User: The target is a recombinase from Gammaproteobacteria, possibly just one domain of it: MDYEEYELLVEQQRVKNNQLLEQFESHLKGEKLSEKTVSKHLNNLDFYVNHYLLYEEIIEPQNGGVEEIGYFFEGWFPRKAMWSSPESVKATITVLKKFYKYLLSQGLVSLSQYSELLEVIKENKYEWTSYYQPMESGW

The starting binder is a nanobody: QLQLVESGGGLVQAGGSLRLSCTASGSIISAGWFRQGPGKEREFVAYIFTKYDSQYYADSVKGRFTISRDNAKNTLYLQMNSLKSEDTAVYYCAAQRTRSLQNLVWGKGTRVTVSS

Here is the predicted structure of the unmutated complex.
Amino acid sequence: MDYEEYELLVEQQRVKNNQLLEQFESHLKGEKLSEKTVSKHLNNLDFYVNHYLLYEEIIEPQNGGVEEIGYFFEGWFPRKAMWSSPESVKATITVLKKFYKYLLSQGLVSLSQYSELLEVIKENKYEWTSYYQPMESGW
Amino acid sequence: QLQLVESGGGLVQAGGSLRLSCTASGSIISAGWFRQGPGKEREFVAYIFTKYDSQYYADSVKGRFTISRDNAKNTLYLQMNSLKSEDTAVYYCAAQRTRSLQNLVWGKGTRVTVSS
Repeated sequence: MDYEEYELLVEQQRVKNNQLLEQFESHLKGEKLSEKTVSKHLNNLDFYVNHYLLYEEIIEPQNGGVEEIGYFFEGWFPRKAMWSSPESVKATITVLKKFYKYLLSQGLVSLSQYSELLEVIKENKYEWTSYYQPMESGW
Repeated sequence: QLQLVESGGGLVQAGGSLRLSCTASGSIISAGWFRQGPGKEREFVAYIFTKYDSQYYADSVKGRFTISRDNAKNTLYLQMNSLKSEDTAVYYCAAQRTRSLQNLVWGKGTRVTVSS
């Protein structure tokens, strides 16, 4: 695949991701969350689906739940999110759980995929948040 | 290439206020402020994203510093209130131009000195 073809496919996926983010935003507004909370959730989710999942690959959100979440919090996020903190990790976990539950409700992921995501989070959340620091080498 | 120019640094007494500005020569997706105090490593201060207007702050500045943007002027601001001597540093503007892995683009910095 040449570079121009890759960039076209990335842009096509970003358009789909942004449409899904708009649908999810409407869903979140129905949950009695403040505008600030909704904006922060969407920013954290955008960073996952549009920055991480499209970083050097093209991973659709419905395929980005189980294996990718560990790689994200253990390597990519500390290297790339220089503004991040344990609170940022916790907030991103929160919106990822909400988002994949929403995808389940839309028939885009299976119950087994969603359950497996929750189990990965349960098994690793303490380690992902304890002693979290962004890595200066990624600056 | 993207260029960032900081301004607004200076000498201020403890308890005082200062407003830093950073003007970008082109489009950015996120930007923020970092600082390096004497003999210290560079540290995060505040960050903002353009799409969802989400803001992030280091614990040491929460409640005292406010980051904001003026999209029409392509300018990032840092309002610094209740300044302390430990806020003395060179303050750098940094921005991400694209969503790619590229490193942040950095300004040359502006010096802030807080006297006791």

What is the site like?

Expert: It is mostly helical, mixing polar target residues such as Asn43 and Asp46 with aromatics such as Phe47, while loops contribute Tyr55, Met82 and Trp83. Numbering runs sequentially along each chain, without an antibody scheme. All structures and binding effects here come from computation, not measurement.

User: What does Phe49Ile do in the binder?

Expert: Predicted binding is much weaker. Phe49 rests against target Asn43, Phe47 and Trp83, and with isoleucine no reliable pose emerges. A branched side chain probably cannot replace the flat ring.

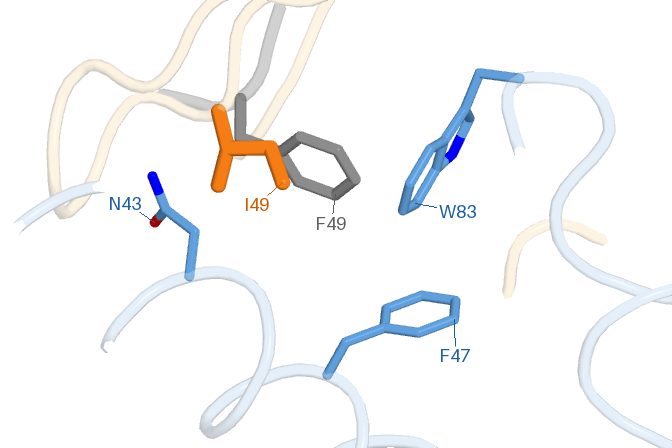
Phe49Ile beside target Asn43, Phe47 and Trp83, with the old side chain gray, the new one orange and target residues blue. Each close-up shows one of several predicted models, with close polar atoms joined by dashes; the discussion ignores those that don't recur across predictions.

User: And Thr50Ile with Leu101Ile?

Expert: Predicted binding is essentially unchanged. Neither residue at position 50 steadily touches the target. Ile101 loses leucine's contacts with target Tyr55 and Lys80, but binder Gln102 reaches Tyr55, perhaps compensating.

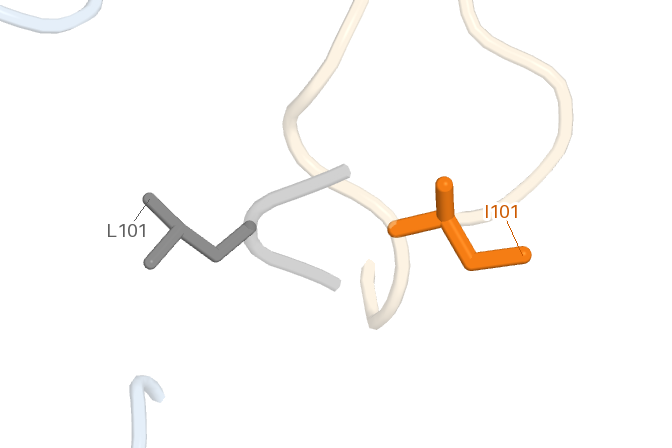
Leu101Ile, with the old binder overlaid on the new pose and no target residue near enough to draw.

User: What about Phe49Tyr with Leu101Gln?

Expert: This candidate has far weaker predicted binding, and its placement is uncertain. It adds a hydroxyl to the ring beside target Trp83 and makes position 101 polar; either could be responsible.

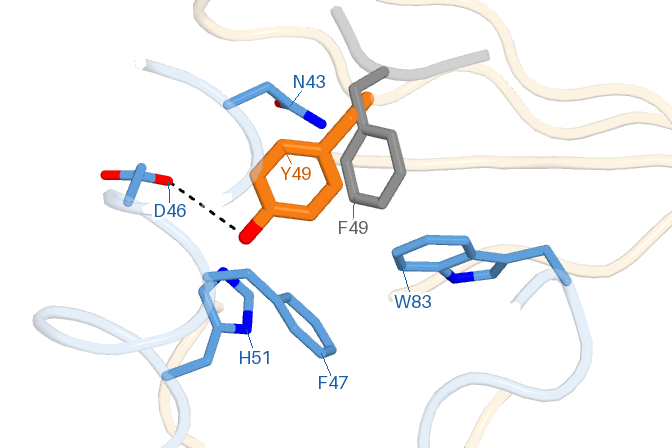
Phe49Tyr among target Asn43, Asp46, Phe47, His51 and Trp83.

User: Phe49Gly alone?

Expert: Predicted binding weakens sharply, with no dependable pose. Glycine removes the ring that meets target Asn43, Phe47 and Trp83, presumably leaving a gap.

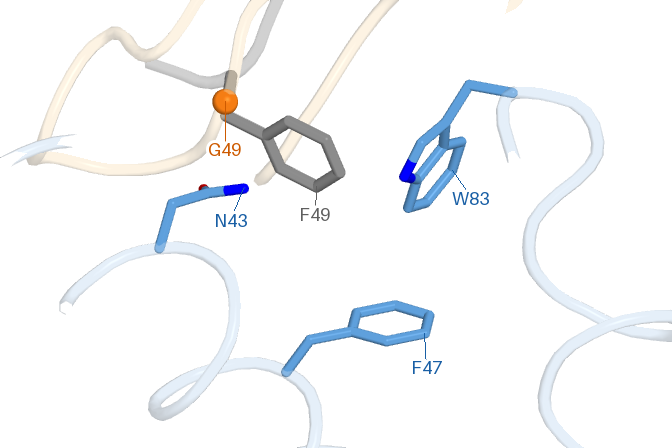
Phe49Gly with target Asn43, Phe47 and Trp83.

User: How does Leu101Ile fare with Gln102Leu?

Expert: Predicted binding stays about level. Position 101 lets go of target Tyr55 and Lys80, while the previously idle position 102 picks up both, plus His51 and Trp76. Gain and loss may cancel.

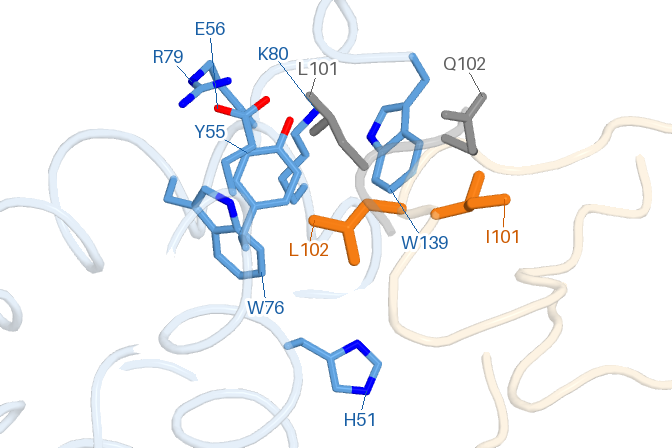
Gln102Leu and Leu101Ile near target His51, Tyr55, Trp76 and Lys80.

User: Tyr47Phe with Lys51Thr?

Expert: The pair makes predicted binding much weaker and leaves the pose unresolved. Binder Tyr47 lies against target Trp83, while binder Lys51 hydrogen-bonds to target Asn18 and forms a salt bridge with Asp46. Short, neutral threonine cannot make that bridge, though the lost tyrosine hydroxyl may also matter.

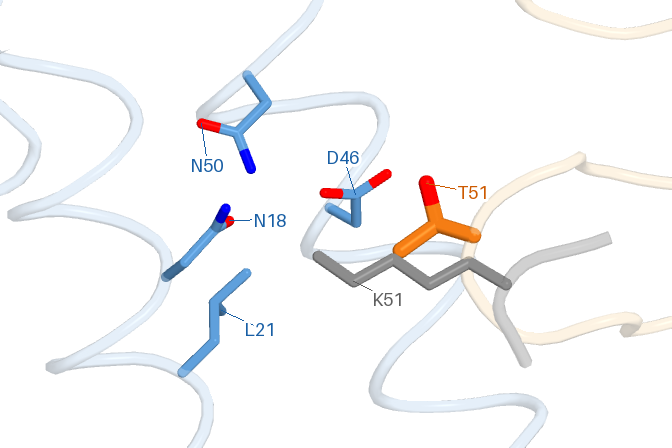
Lys51Thr with target Asn18, Leu21, Asp46 and Asn50.

User: What happens with Tyr47His?

Expert: There is little change in predicted binding. Histidine keeps the contact with target Trp83 and adds Met82, suggesting that a smaller ring suffices. The starting sequence remains the working design.

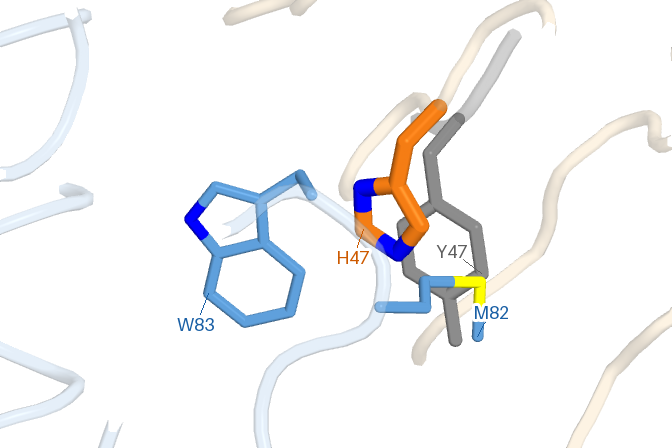
Tyr47His beside target Met82 and Trp83.

User: And Arg99Gly with Leu104Met?

Expert: Predicted binding is stronger, and this becomes the working design. Arg99 forms a salt bridge with target Asp46 and a hydrogen bond with His51, but sits near the positive Arg14. Glycine gives up those bonds along with the repulsion, while Met104 touches target Met82 as leucine does. Charge relief or loop flexibility may help, but neither mutation is isolated.

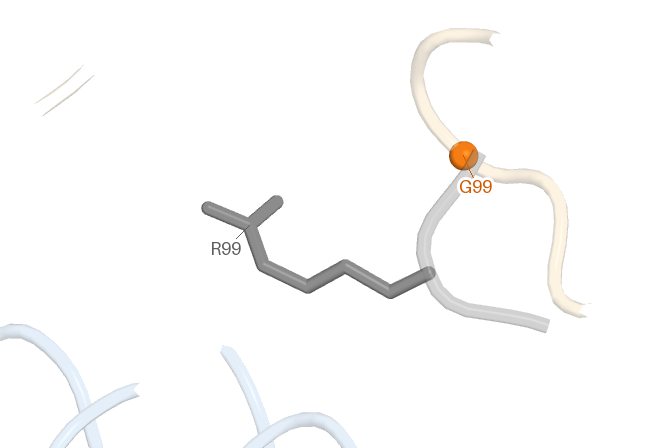
Arg99Gly, with the old binder superimposed on the new pose and no target residue within drawing range.

User: Lys51Asn with Tyr56Val?

Expert: Predicted binding is far weaker, without a trustworthy pose. The candidate removes both lysine's salt bridge to target Asp46 and a tyrosine that hydrogen-bonds to target Asn43 and Asn44 and leans on Trp83. Either loss could explain it.

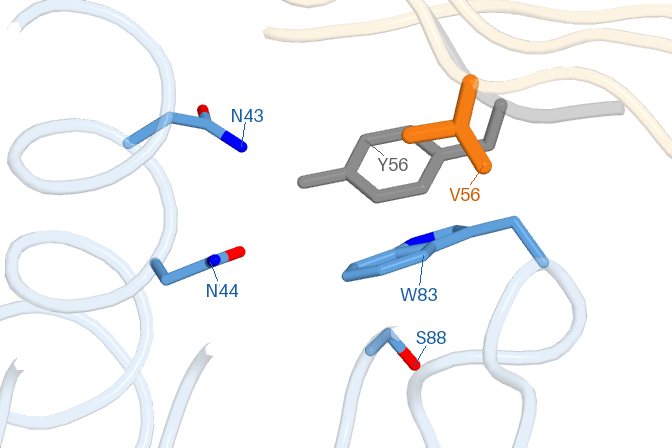
Tyr56Val with target Asn43, Asn44, Trp83 and Ser88.

User: What do Ile29Tyr and Gln102Leu do?

Expert: They strengthen predicted binding, and both join the working design. Ile29 only grazes target His51, whereas tyrosine lies against Phe47 and His51 and hydrogen-bonds to Asp46 and His51. Leu102 replaces an unengaged glutamine and meets target Phe47, His51 and Trp76. Together they probably cover this aromatic patch more fully.

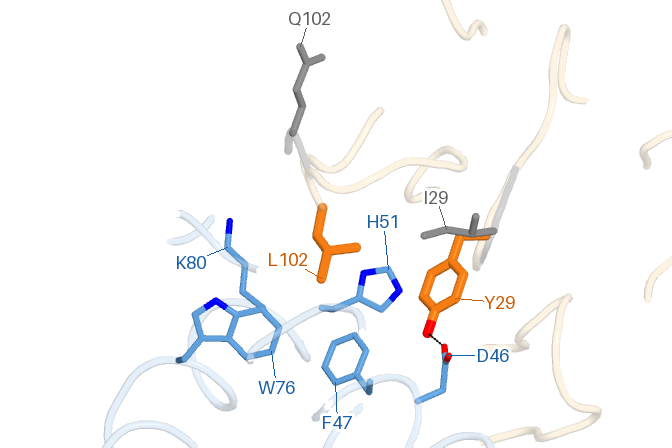
Ile29Tyr and Gln102Leu with target Asp46, Phe47, His51, Trp76 and Lys80.

User: Tyr56Ser with Leu101Phe?

Expert: Predicted binding holds roughly steady, so neither is kept. Ser56 loses tyrosine's contacts with target Lys40 and Asn44 and merely brushes Trp83. Where Leu101 skims target Tyr3, phenylalanine meets Tyr55 and its backbone bonds to Lys80, possibly offsetting the loss.

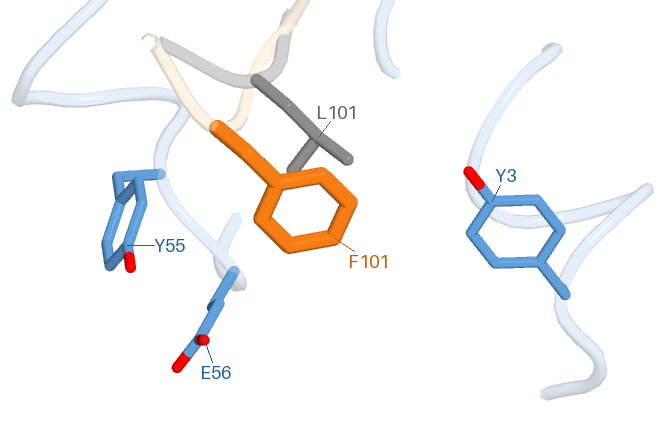
Leu101Phe near target Tyr3, Tyr55 and Glu56.

User: How about Ser100Val?

Expert: Predicted binding becomes much stronger, and the working design takes this mutation. Serine hydrogen-bonds to target Glu7, whereas valine nestles among Tyr3, Tyr6, Glu7, Val10 and Tyr55. Filling this largely hydrophobic pocket seems worth more than the polar bond. The backbone of binder Gly99 also gains a hydrogen bond to target Arg14.

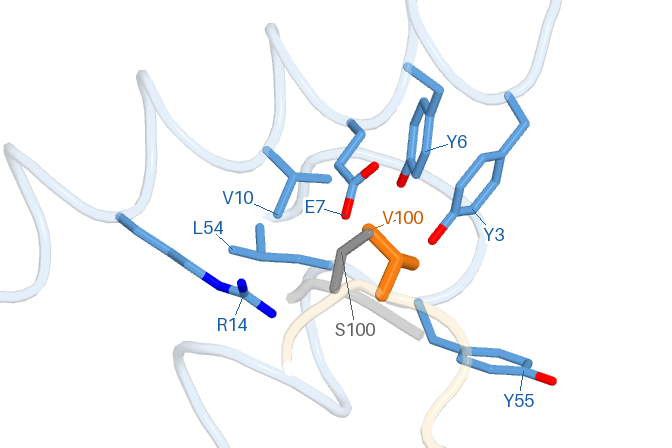
Ser100Val among target Tyr3, Tyr6, Glu7, Val10 and Tyr55.

User: Val100Asp with Leu102Phe?

Expert: Much weaker predicted binding follows. Asp100 loses valine's pocket contacts, plausibly because its charge resists burial beside target Glu7. Phe102 also trades target Phe47, His51 and Trp76 for Tyr55 and Lys80, so both may contribute.

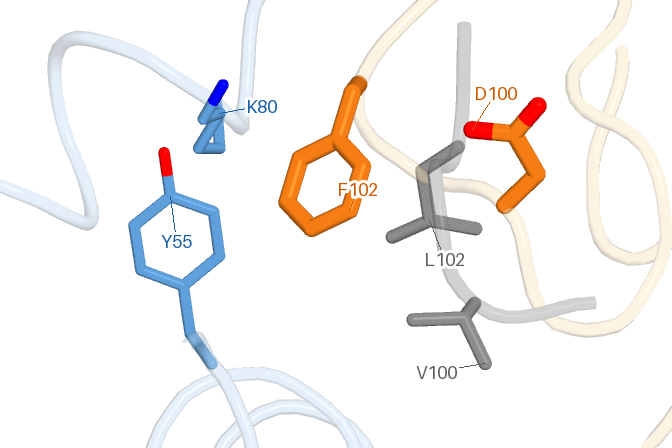
Val100Asp and Leu102Phe with target Tyr55 and Lys80, the old binder overlaid on the new pose.

User: And Tyr52His with Ser54Thr?

Expert: Predicted binding is weaker. His52 retains target Leu42 and Asn43 but loses Asp46, which also loses its bond to binder Tyr29. Thr54 keeps serine's contact with target Asn43 and adds Lys40 and hydrogen bonds to Ser39, apparently without compensating.

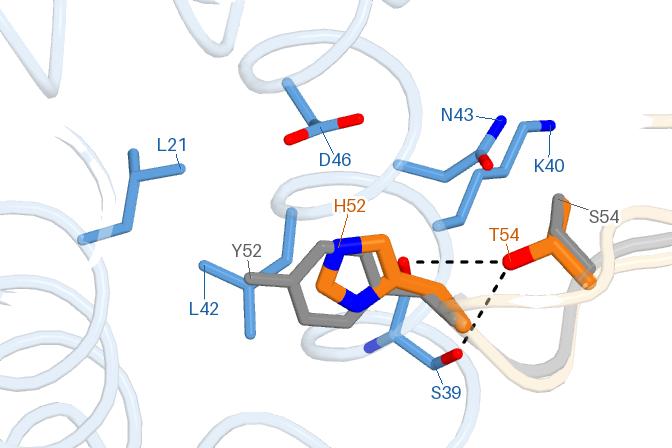
Tyr52His and Ser54Thr along target Ser39, Lys40, Leu42, Asn43 and Asp46.

User: What does Gln96Glu do?

Expert: It weakens predicted binding greatly. Glutamine hydrogen-bonds to the backbone of target Lys80, while glutamate touches target His51 instead. The shapes are similar, but a carboxylate cannot donate a hydrogen bond and is costly to bury, which likely explains the result.

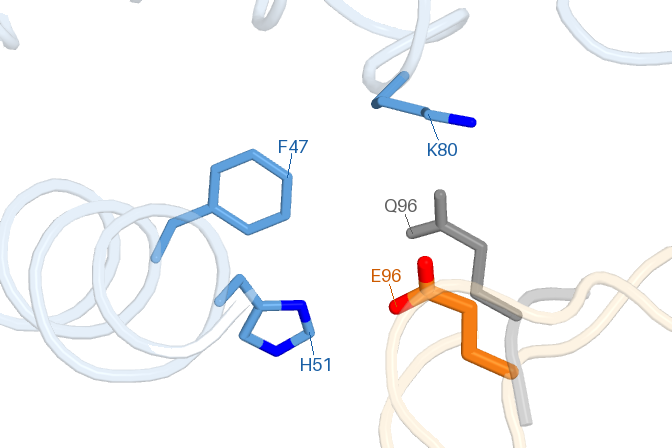
Gln96Glu with target Phe47, His51 and Lys80.

User: Phe49Asp with Lys51Ser?

Expert: Predicted binding is far weaker, and no convincing complex forms. The ring against target Asn43 and Trp83 disappears along with the salt bridge to Asp46, and the added negative charge may compound this.

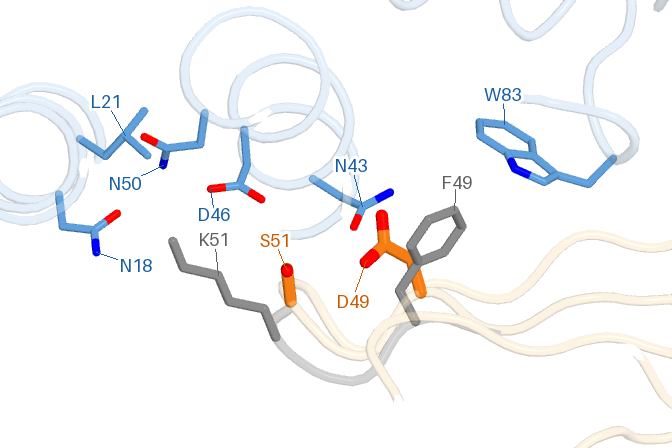
Lys51Ser and Phe49Asp, overlaid on the earlier design's pose, with target Asn18, Asn43, Asp46 and Trp83.

User: Tyr47Phe with Leu102Phe?

Expert: Here predicted binding is much weaker. Binder position 47 still touches target Trp83, but Phe102 keeps only His51 of leucine's target partners, and nearby backbone bonds to target Arg14 and Lys80 vanish. The bulkier ring may displace the loop, although Tyr47Phe could share the blame.

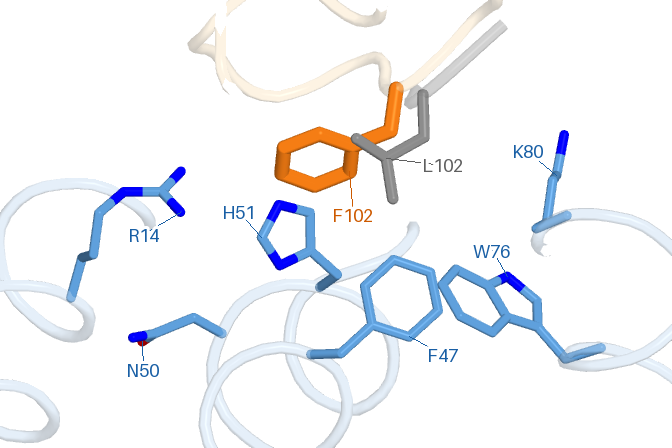
Leu102Phe near target Arg14, Phe47, His51, Trp76 and Lys80.

User: What about Ser54Ala with Gln96Tyr?

Expert: Predicted binding is stronger, and both enter the working design. Ala54 touches target Asn43 as serine does. Tyr96 preserves the hydrogen bond to the target's Lys80 backbone and adds packing against Lys80 and Trp83. A donor on a ring plausibly suits this spot, though the two mutations' effects cannot be separated.

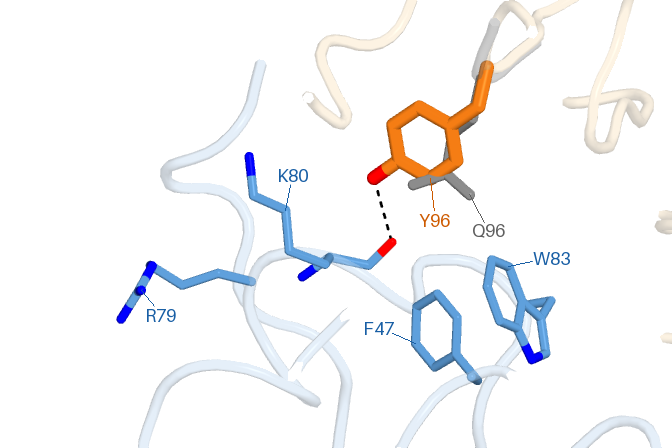
Gln96Tyr with target Phe47, Arg79, Lys80 and Trp83.

User: Which candidate is best overall?

Expert: The one carrying Ile29Tyr, Ser54Ala, Gln96Tyr, Arg99Gly, Ser100Val, Gln102Leu and Leu104Met. Its modelled interface is confident, and its predicted binding is much stronger than at the start: QLQLVESGGGLVQAGGSLRLSCTASGSIYSAGWFRQGPGKEREFVAYIFTKYDAQYYADSVKGRFTISRDNAKNTLYLQMNSLKSEDTAVYYCAAYRTGVLLNMVWGKGTRVTVSS

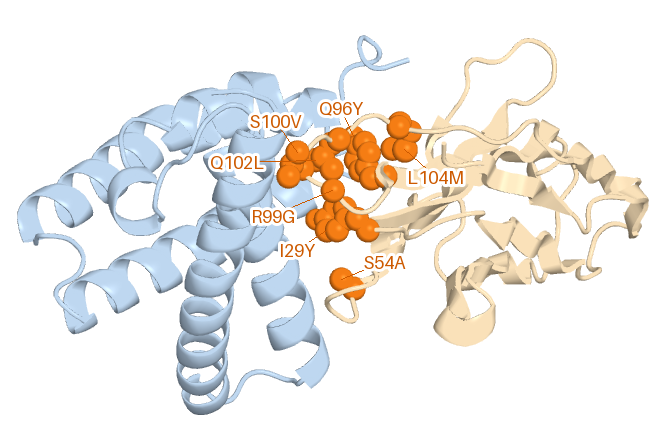
The final complex, with the target pale blue, the binder pale orange and mutated side chains as orange spheres.

User: What does this target want from a binder?

Expert: The predictions favor phenylalanine at binder position 49 against target Asn43 and Trp83, a small hydrophobic residue at 100 in the tyrosine-lined pocket, and a hydrogen-bond donor at 96 for the target's Lys80 backbone. Single mutations support all three.

Less directly, paired mutations favor binder Tyr29 and Leu102 over target Phe47 and His51, binder Lys51 and Tyr52 around target Asp46, and binder Gly99 with Met104. Binder Tyr47 and Tyr56 flank target Trp83 but tolerate some replacements.

The predictions argue against shrinking position 49 or putting an acid at 96 and, less certainly, against an acid at 100, phenylalanine at 47 or 102, or losing the positive charge at 51.